Student: The target is the flagellar protein FliL from Paenibacillus larvae: MVKDVTTNLASPGTFVKVSFAFEMDSKKAKADLENLLDSRVKGTIIRTLSDMTAEQVQGSKGQDNLTKTLEKLINDQIKEGKVRQVSITDIVVQ

The starting design is a 94-residue minibinder: MRLEDVVRWLKAFAALEFDSKEDYVMVAIDFLNKVIRALLRKKKTSSGKEKRAIDTIVGLIRGYIRKLEAGSDKYKQEHRDLIKKVEAVVNANN

In silico complex, binder last:
């Protein structure tokens, strides 16, 4: 399952589009995530990216922190199953 | 930063594409608040004339944020109107 998020980074002149891949352990877990993405998960992605610099979003440490934060958030919120992995598949900084 | 940068940032934001009004509004408010913060930082070292220009621009941006928060369906036109108004203030301050 892939989702693109467009938002501002810490600097007002810098924008990013980040493509996320979510690997779920079941069809029910996938359905639960789809319901969350339009509310809490997307908001958290935007707030987290909003506080990052361009250097941080392009660095492996910043990306790992972001994906691990999202994995924990999603797994705390879905009722059955789990997200196995959250990955960043593309980043466009503009 | 220069006040002309604000016009450039507002125009760059207008060129971004979003999947929904909800996504646009969420990101726009975050972006606009960052612009306000940058303006207020610049105001600390600005002349009296430039301080008044900054106050006017901040007021215009806050007005647009309130319209977004109220759920305006005319947000794209209101963003274009904001650009025109901010550009006029910047040009007058020169």
């Amino acid at each position: 399952m892939v989702k693109d998020v467009t938002t501002n980074l810490a600097s007002p002149g810098t924008f990013v589009k980040v493509s996320f891949a979510f690997e779920m352990d079941s069809k029910k877990a996938k359905a639960d995530l789809e319901n969350l993405l339009d509310s809490r998960v997307k908001g958290t992605i935007i707030r987290t990216l909003s506080d990052m610099t361009a250097e941080q979003v392009q660095g492996s440490k910043g990306q790992d922190n972001l994906t691990k934060t999202l994995e924990k958030l999603i797994n705390d919120q879905i009722k059955e199953g789990k997200v196995r992995q959250v990955s960043i598949t593309d980043i466009v900084v503009q | 930063m220069r006040l002309e940068d604000v016009v450039r940032w507002l125009k760059a934001f207008a060129a971004l594409e979003f999947d929904s009004k909800e996504d646009y509004v969420m990101v726009a408010i975050d972006f606009l608040n960052k612009v306000i913060r940058a303006l207020l930082r610049k105001k600390k070292t600005s002349s009296g004339k430039e301080k008044r220009a900054i106050d006017t621009i901040v007021g215009l941006i806050r007005g647009y944020i309130r319209k977004l928060e109220a759920g305006s369906d005319k947000y794209k036109q209101e963003h274009r109107d904001l650009i025109k108004k901010v550009e006029a203030v910047v040009n007058a301050n020169n």

Where do they meet?

Tutor: Two binder helices and their connecting loop lie across FliL's strand residues Thr6, Thr7, Asn8 and Phe15, loop residues including Pro12 and Gly13, and helical residues Lys42, Ile46 and Ser50. The structures, like every gain, loss and neutral effect, are computed rather than measured.

Student: The first step changes binder arginine 62 to lysine, in helix 3, where it has no lasting contact with FliL. What is the consequence for binding?

Tutor: Predicted binding is essentially unaltered. Lysine makes no lasting contact either, and although binder Phe31 picks up target Pro12, the starting design stays.

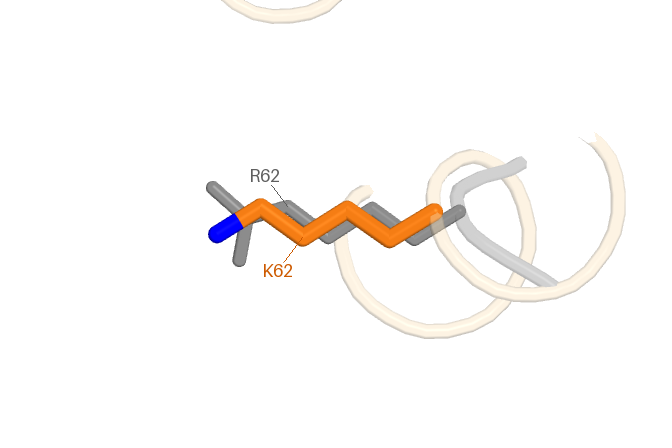
Arginine 62 to lysine, with the old side chain gray, the new one orange, and no target residue (otherwise blue) near enough to draw. Throughout, dashed lines are the polar contacts of just the one model drawn; the text counts only contacts that most of the models share.

Student: Binder Leu16, in the loop, rests against target Thr6 and Phe15. Does leucine 16 to phenylalanine make a weaker or stronger partner?

Tutor: Far weaker, by prediction. The variant cannot be placed reliably on FliL; perhaps the ring is too bulky here.

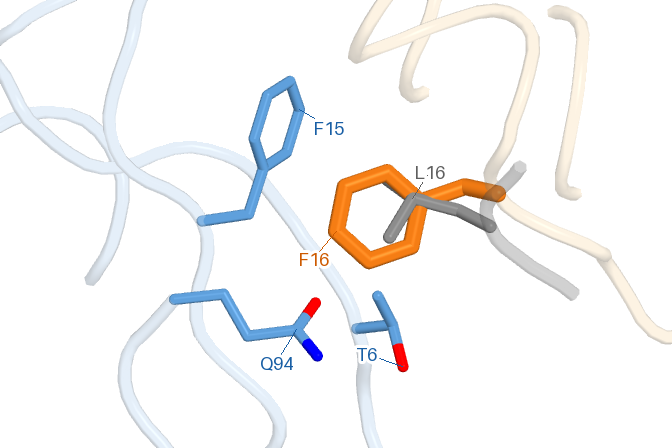
Leucine 16 to phenylalanine, with target Thr6, Phe15 and Gln94.

Student: Binder Phe31, in helix 2, lies against target Asn8 and Phe15. Does phenylalanine 31 to leucine cost anything?

Tutor: Yes, a great deal of predicted binding. No convincing complex emerges, suggesting that leucine cannot replace the ring's broad surface.

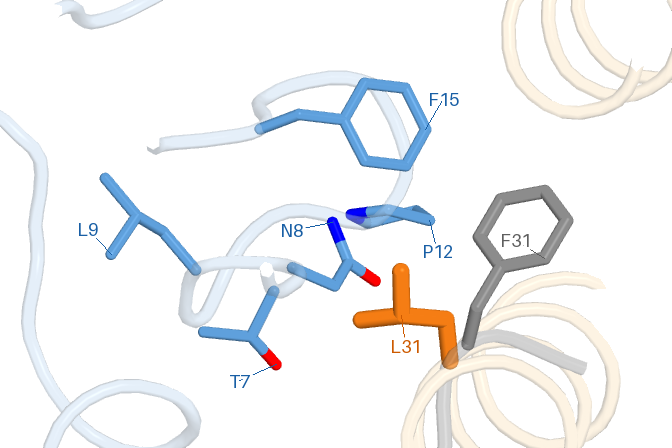
Phenylalanine 31 to leucine, overlaid on the earlier pose, with target Asn8, Pro12 and Phe15.

Student: Binder Lys34, in helix 2, hydrogen-bonds to target Ser50 and the backbone of Asn8, Leu9 and Ser50, and touches Ala10 and Pro12. Does lysine 34 to phenylalanine retain less affinity than the best design so far?

Tutor: Yes, far less is predicted. There is no dependable bound arrangement, plausibly because the ring cannot donate those hydrogen bonds.

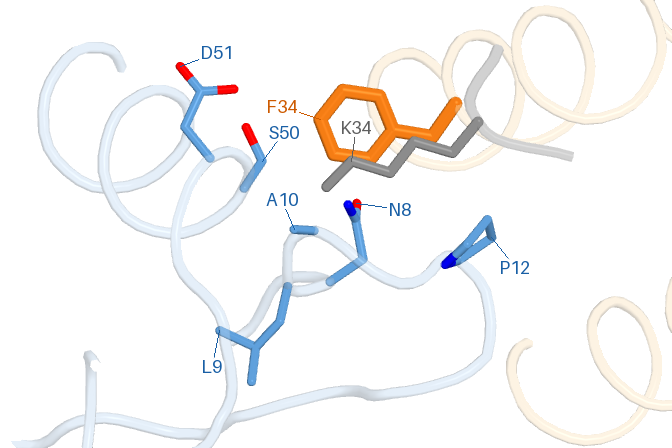
Lysine 34 to phenylalanine, with target Asn8, Leu9, Ala10, Pro12 and Ser50.

Student: Back at the binder loop's contact with target Thr6 and Phe15, what does leucine 16 to glutamate do?

Tutor: It reduces predicted binding. Glutamate reaches both residues, but binder Lys34 loses a hydrogen bond to target Ser50. A charge probably sits poorly against the aromatic ring.

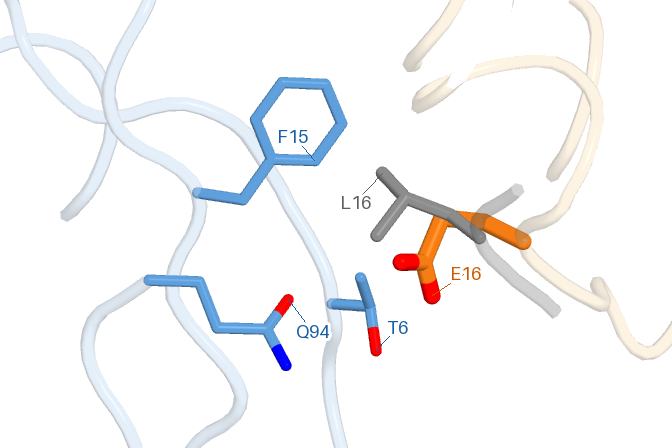
Leucine 16 to glutamate, with target Thr6, Phe15 and Gln94.

Student: Binder Val27, in helix 2, nestles against target Thr7 and Ile46. Is valine 27 to aspartate weaker or stronger?

Tutor: Much weaker, the predictions suggest, with no trustworthy placement. Burying a carboxylate against isoleucine would strip away its water with little compensation.

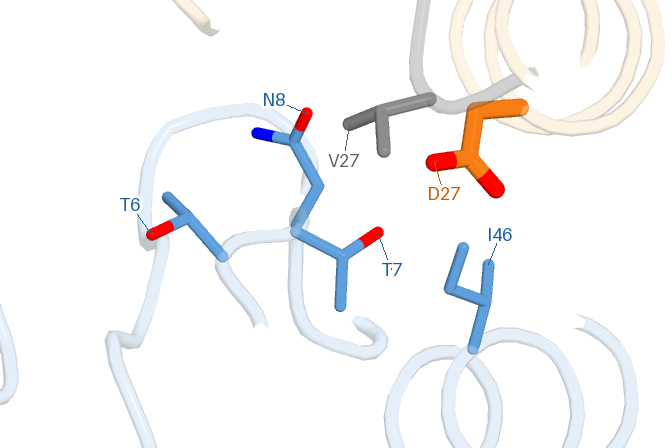
Valine 27 to aspartate, with target Thr7, Asn8 and Ile46.

Student: Neighbouring binder Met26 also touches target Ile46. Is there a cost to changing methionine 26 to tyrosine?

Tutor: No cost; modelled binding holds. Tyrosine keeps that contact, and binder Phe31 gains target Pro12. Either side chain seems to offer enough nonpolar surface, and methionine stays.

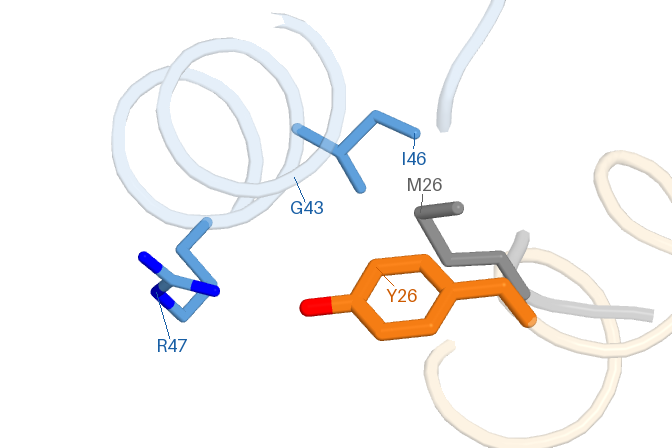
Methionine 26 to tyrosine, with target Gly43, Ile46 and Arg47.

Student: Binder Glu22, in helix 2, only grazes target Asp38. Does glutamate 22 to arginine retain less affinity?

Tutor: No, it is predicted to hold more, and becomes the best design so far. Arginine hydrogen-bonds to the backbone of target Asp38. Replacing a negative charge with a positive one near that aspartate probably helps too.

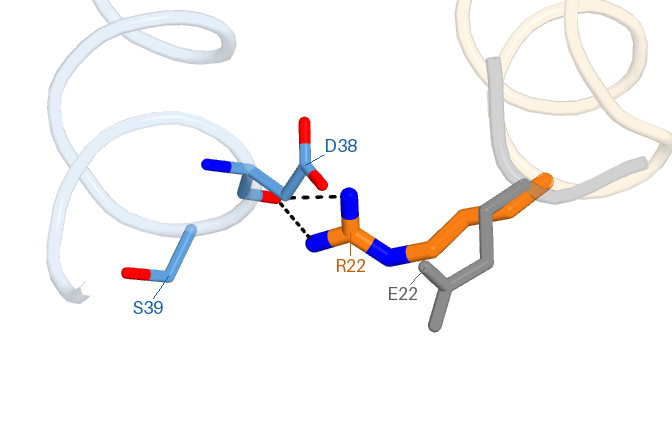
Glutamate 22 to arginine, with target Asp38 and Ser39.

Student: Given that bond to target Asp38, how would you summarise binder arginine 22 to lysine?

Tutor: Computed binding is about the same. Lysine makes the same backbone bond, so either positive donor seems to serve. Arginine is carried forward.

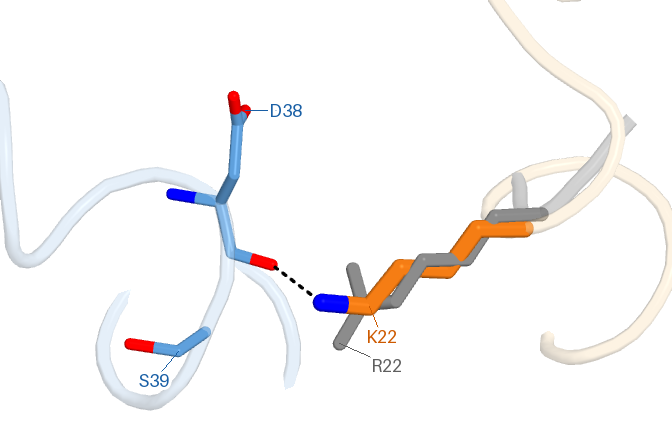
Arginine 22 to lysine, with target Asp38 and Ser39.

Student: In this design, binder Leu16 leans on target Phe15. Does leucine 16 to isoleucine weaken or strengthen the pairing?

Tutor: It weakens it greatly in the predictions. Isoleucine touches target Thr6 and Phe15, and binder Lys34 gains target Pro12. However, binder Phe18, Met26 and Asp30 lose their respective contacts with target Thr6, Ile46 and Ser50. Branching nearer the backbone may shift how the binder sits.

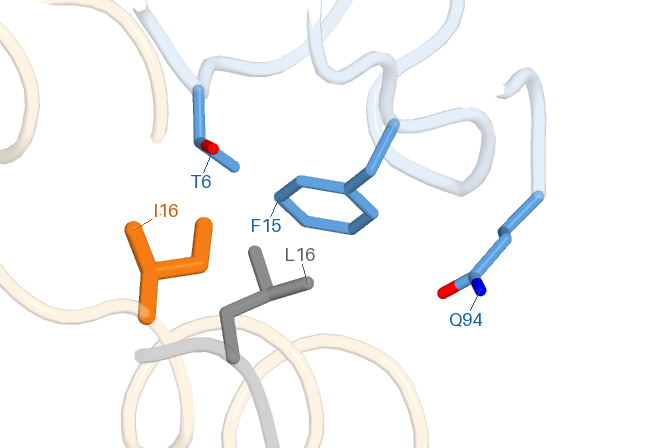
Leucine 16 to isoleucine, with target Thr6, Phe15 and Gln94.

Student: Binder Arg41, in helix 2, has no persistent partner on FliL. Does arginine 41 to lysine cost anything?

Tutor: No, binding is expected to hold. Lysine finds no steady partner either, which likely explains it. Arginine stays.

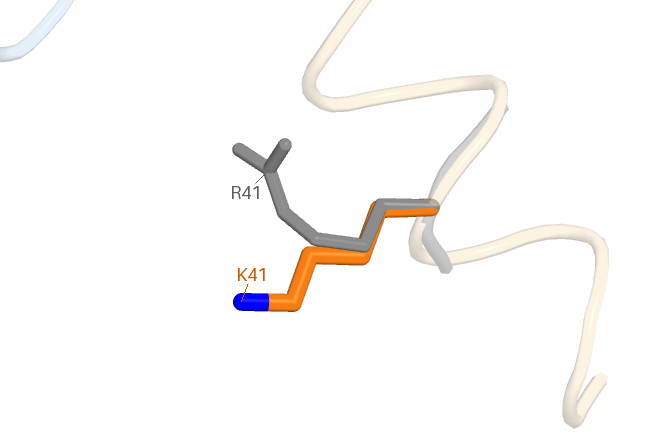
Arginine 41 to lysine, with no target residue near enough to draw.

Student: Binder Asp23, in helix 2, sits against target Lys42 in a salt bridge. Does aspartate 23 to glutamate leave less affinity?

Tutor: Yes, less by prediction. The packing and salt bridge both survive, so the contacts don't explain the loss.

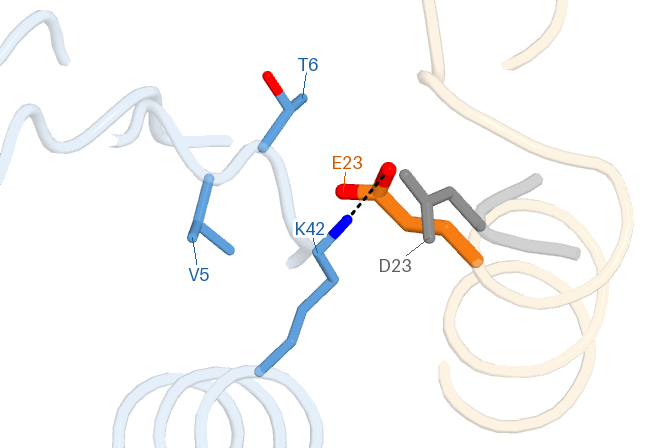
Aspartate 23 to glutamate, with target Val5, Thr6 and Lys42.

Student: Binder Phe13, in helix 1, meets target Phe15. What follows from phenylalanine 13 to valine?

Tutor: Greatly reduced binding is predicted. Valine still touches that ring, but binder Phe18 loses target Thr6, and binder Phe31 loses target Asn8. A small side chain may leave the surrounding packing unsupported.

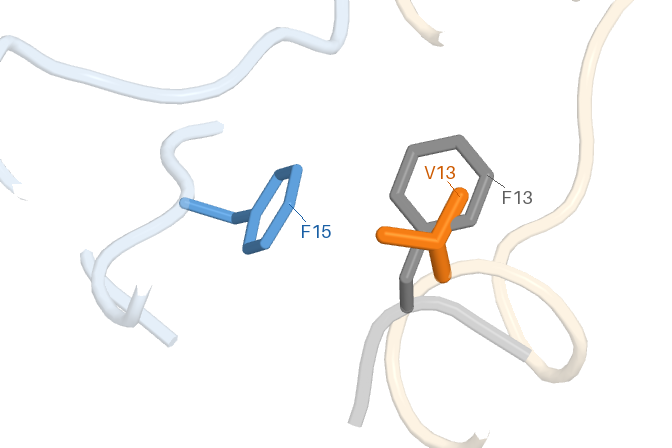
Phenylalanine 13 to valine, with target Phe15.

Student: At that same contact with target Phe15, is phenylalanine 13 to leucine weaker or stronger?

Tutor: Weaker than the best design so far, as modelled. The contact persists, but binder Phe31 loses target Asn8, and binder Asp30 and Lys34 each lose a hydrogen bond to target Ser50. The drop is milder than with valine, perhaps because leucine fills more of the ring's space.

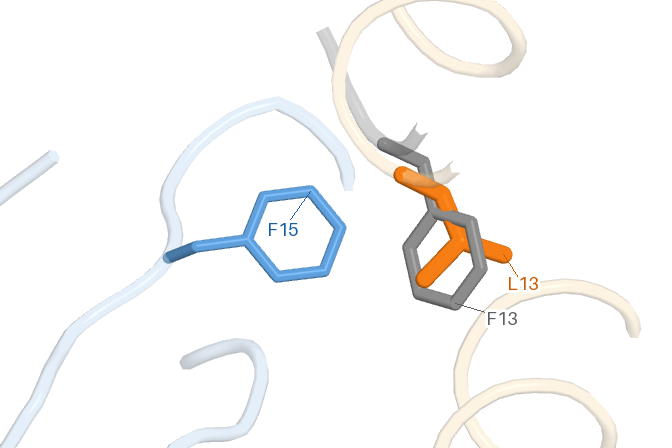
Phenylalanine 13 to leucine, with target Phe15.

Student: Binder Ala12, in helix 1, just brushes target Phe15. Does alanine 12 to lysine cost any binding?

Tutor: No, it gains predicted binding, and joins Arg22 in the best design so far. Lysine lies along target Phe15 and hydrogen-bonds to the backbone of target Gly13 and Gln94. Its length apparently lets it cover the ring while reaching groups that alanine cannot.

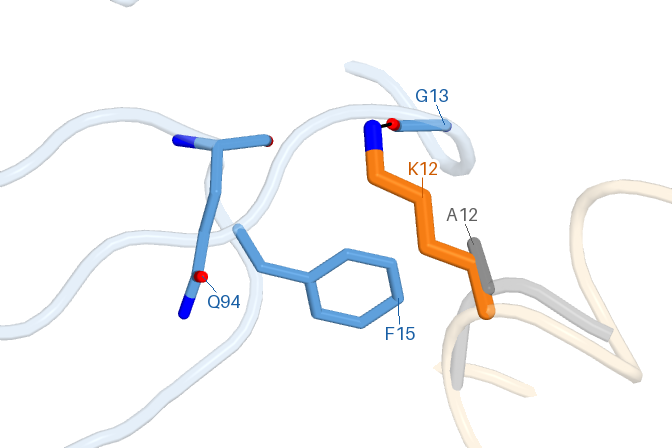
Alanine 12 to lysine, with target Gly13, Phe15 and Gln94.

Student: Binder Phe13 still rests on target Phe15. Does phenylalanine 13 to tyrosine retain less affinity?

Tutor: No, it holds more by prediction, and is kept. The ring contact remains. Binder Met26 gains target Lys42, while binder Asp30 and the Val27 backbone gain hydrogen bonds to target Asn8. In exchange, binder Phe31 loses target Asn8, and binder Lys34 its bond to the target's Leu9 backbone. The hydroxyl shows no bond to FliL, so the benefit may come from the interface resettling.

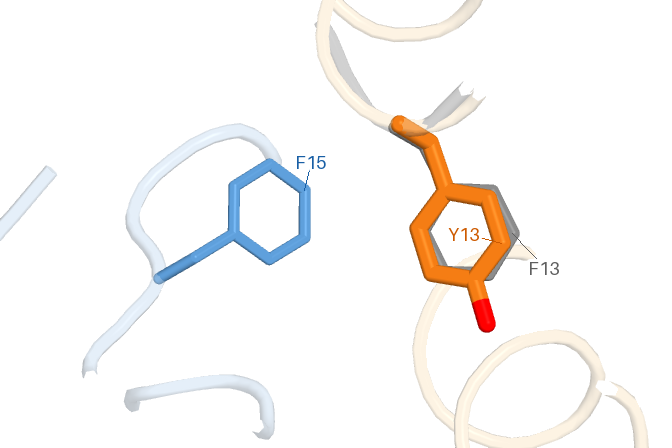
Phenylalanine 13 to tyrosine, with target Phe15.

Student: Which design is best overall?

Tutor: The one combining Lys12, Tyr13 and Arg22, which has a confidently modelled interface and is predicted to bind far better than the start: MRLEDVVRWLKKYAALEFDSKRDYVMVAIDFLNKVIRALLRKKKTSSGKEKRAIDTIVGLIRGYIRKLEAGSDKYKQEHRDLIKKVEAVVNANN

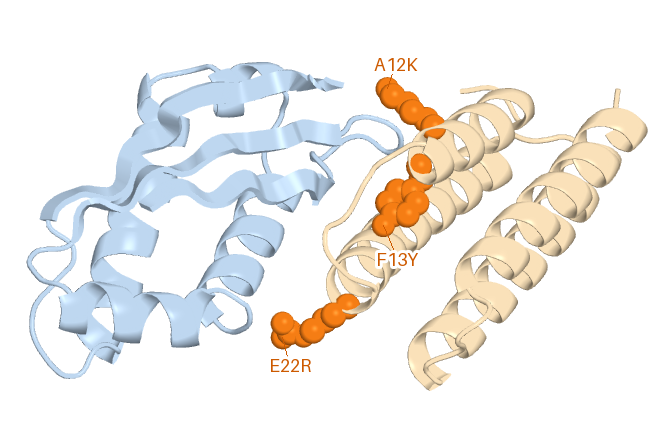
The final complex, with the target pale blue, the binder pale orange and side chains that differ from the start as orange spheres.

Student: What does FliL want from a binder?

Tutor: The predictions favor surrounding target Phe15 with aromatic rings at binder positions 13 and 31, preferably tyrosine at 13, plus leucine at 16 and lysine at 12. Along binder helix 2, they favor a positive donor at 22 for target Asp38, aspartate at 23 for target Lys42, nonpolar valine at 27 for target Thr7 and Ile46, and lysine at 34 for target Ser50. Position 26 accepts methionine or tyrosine.

They disfavor negative charge at binder positions 16 and 27, losing the rings at 13 and 31, and phenylalanine at 16 or 34. Even close substitutes, isoleucine at 16 and glutamate at 23, lower predicted binding, so shape and length seem to matter alongside chemistry.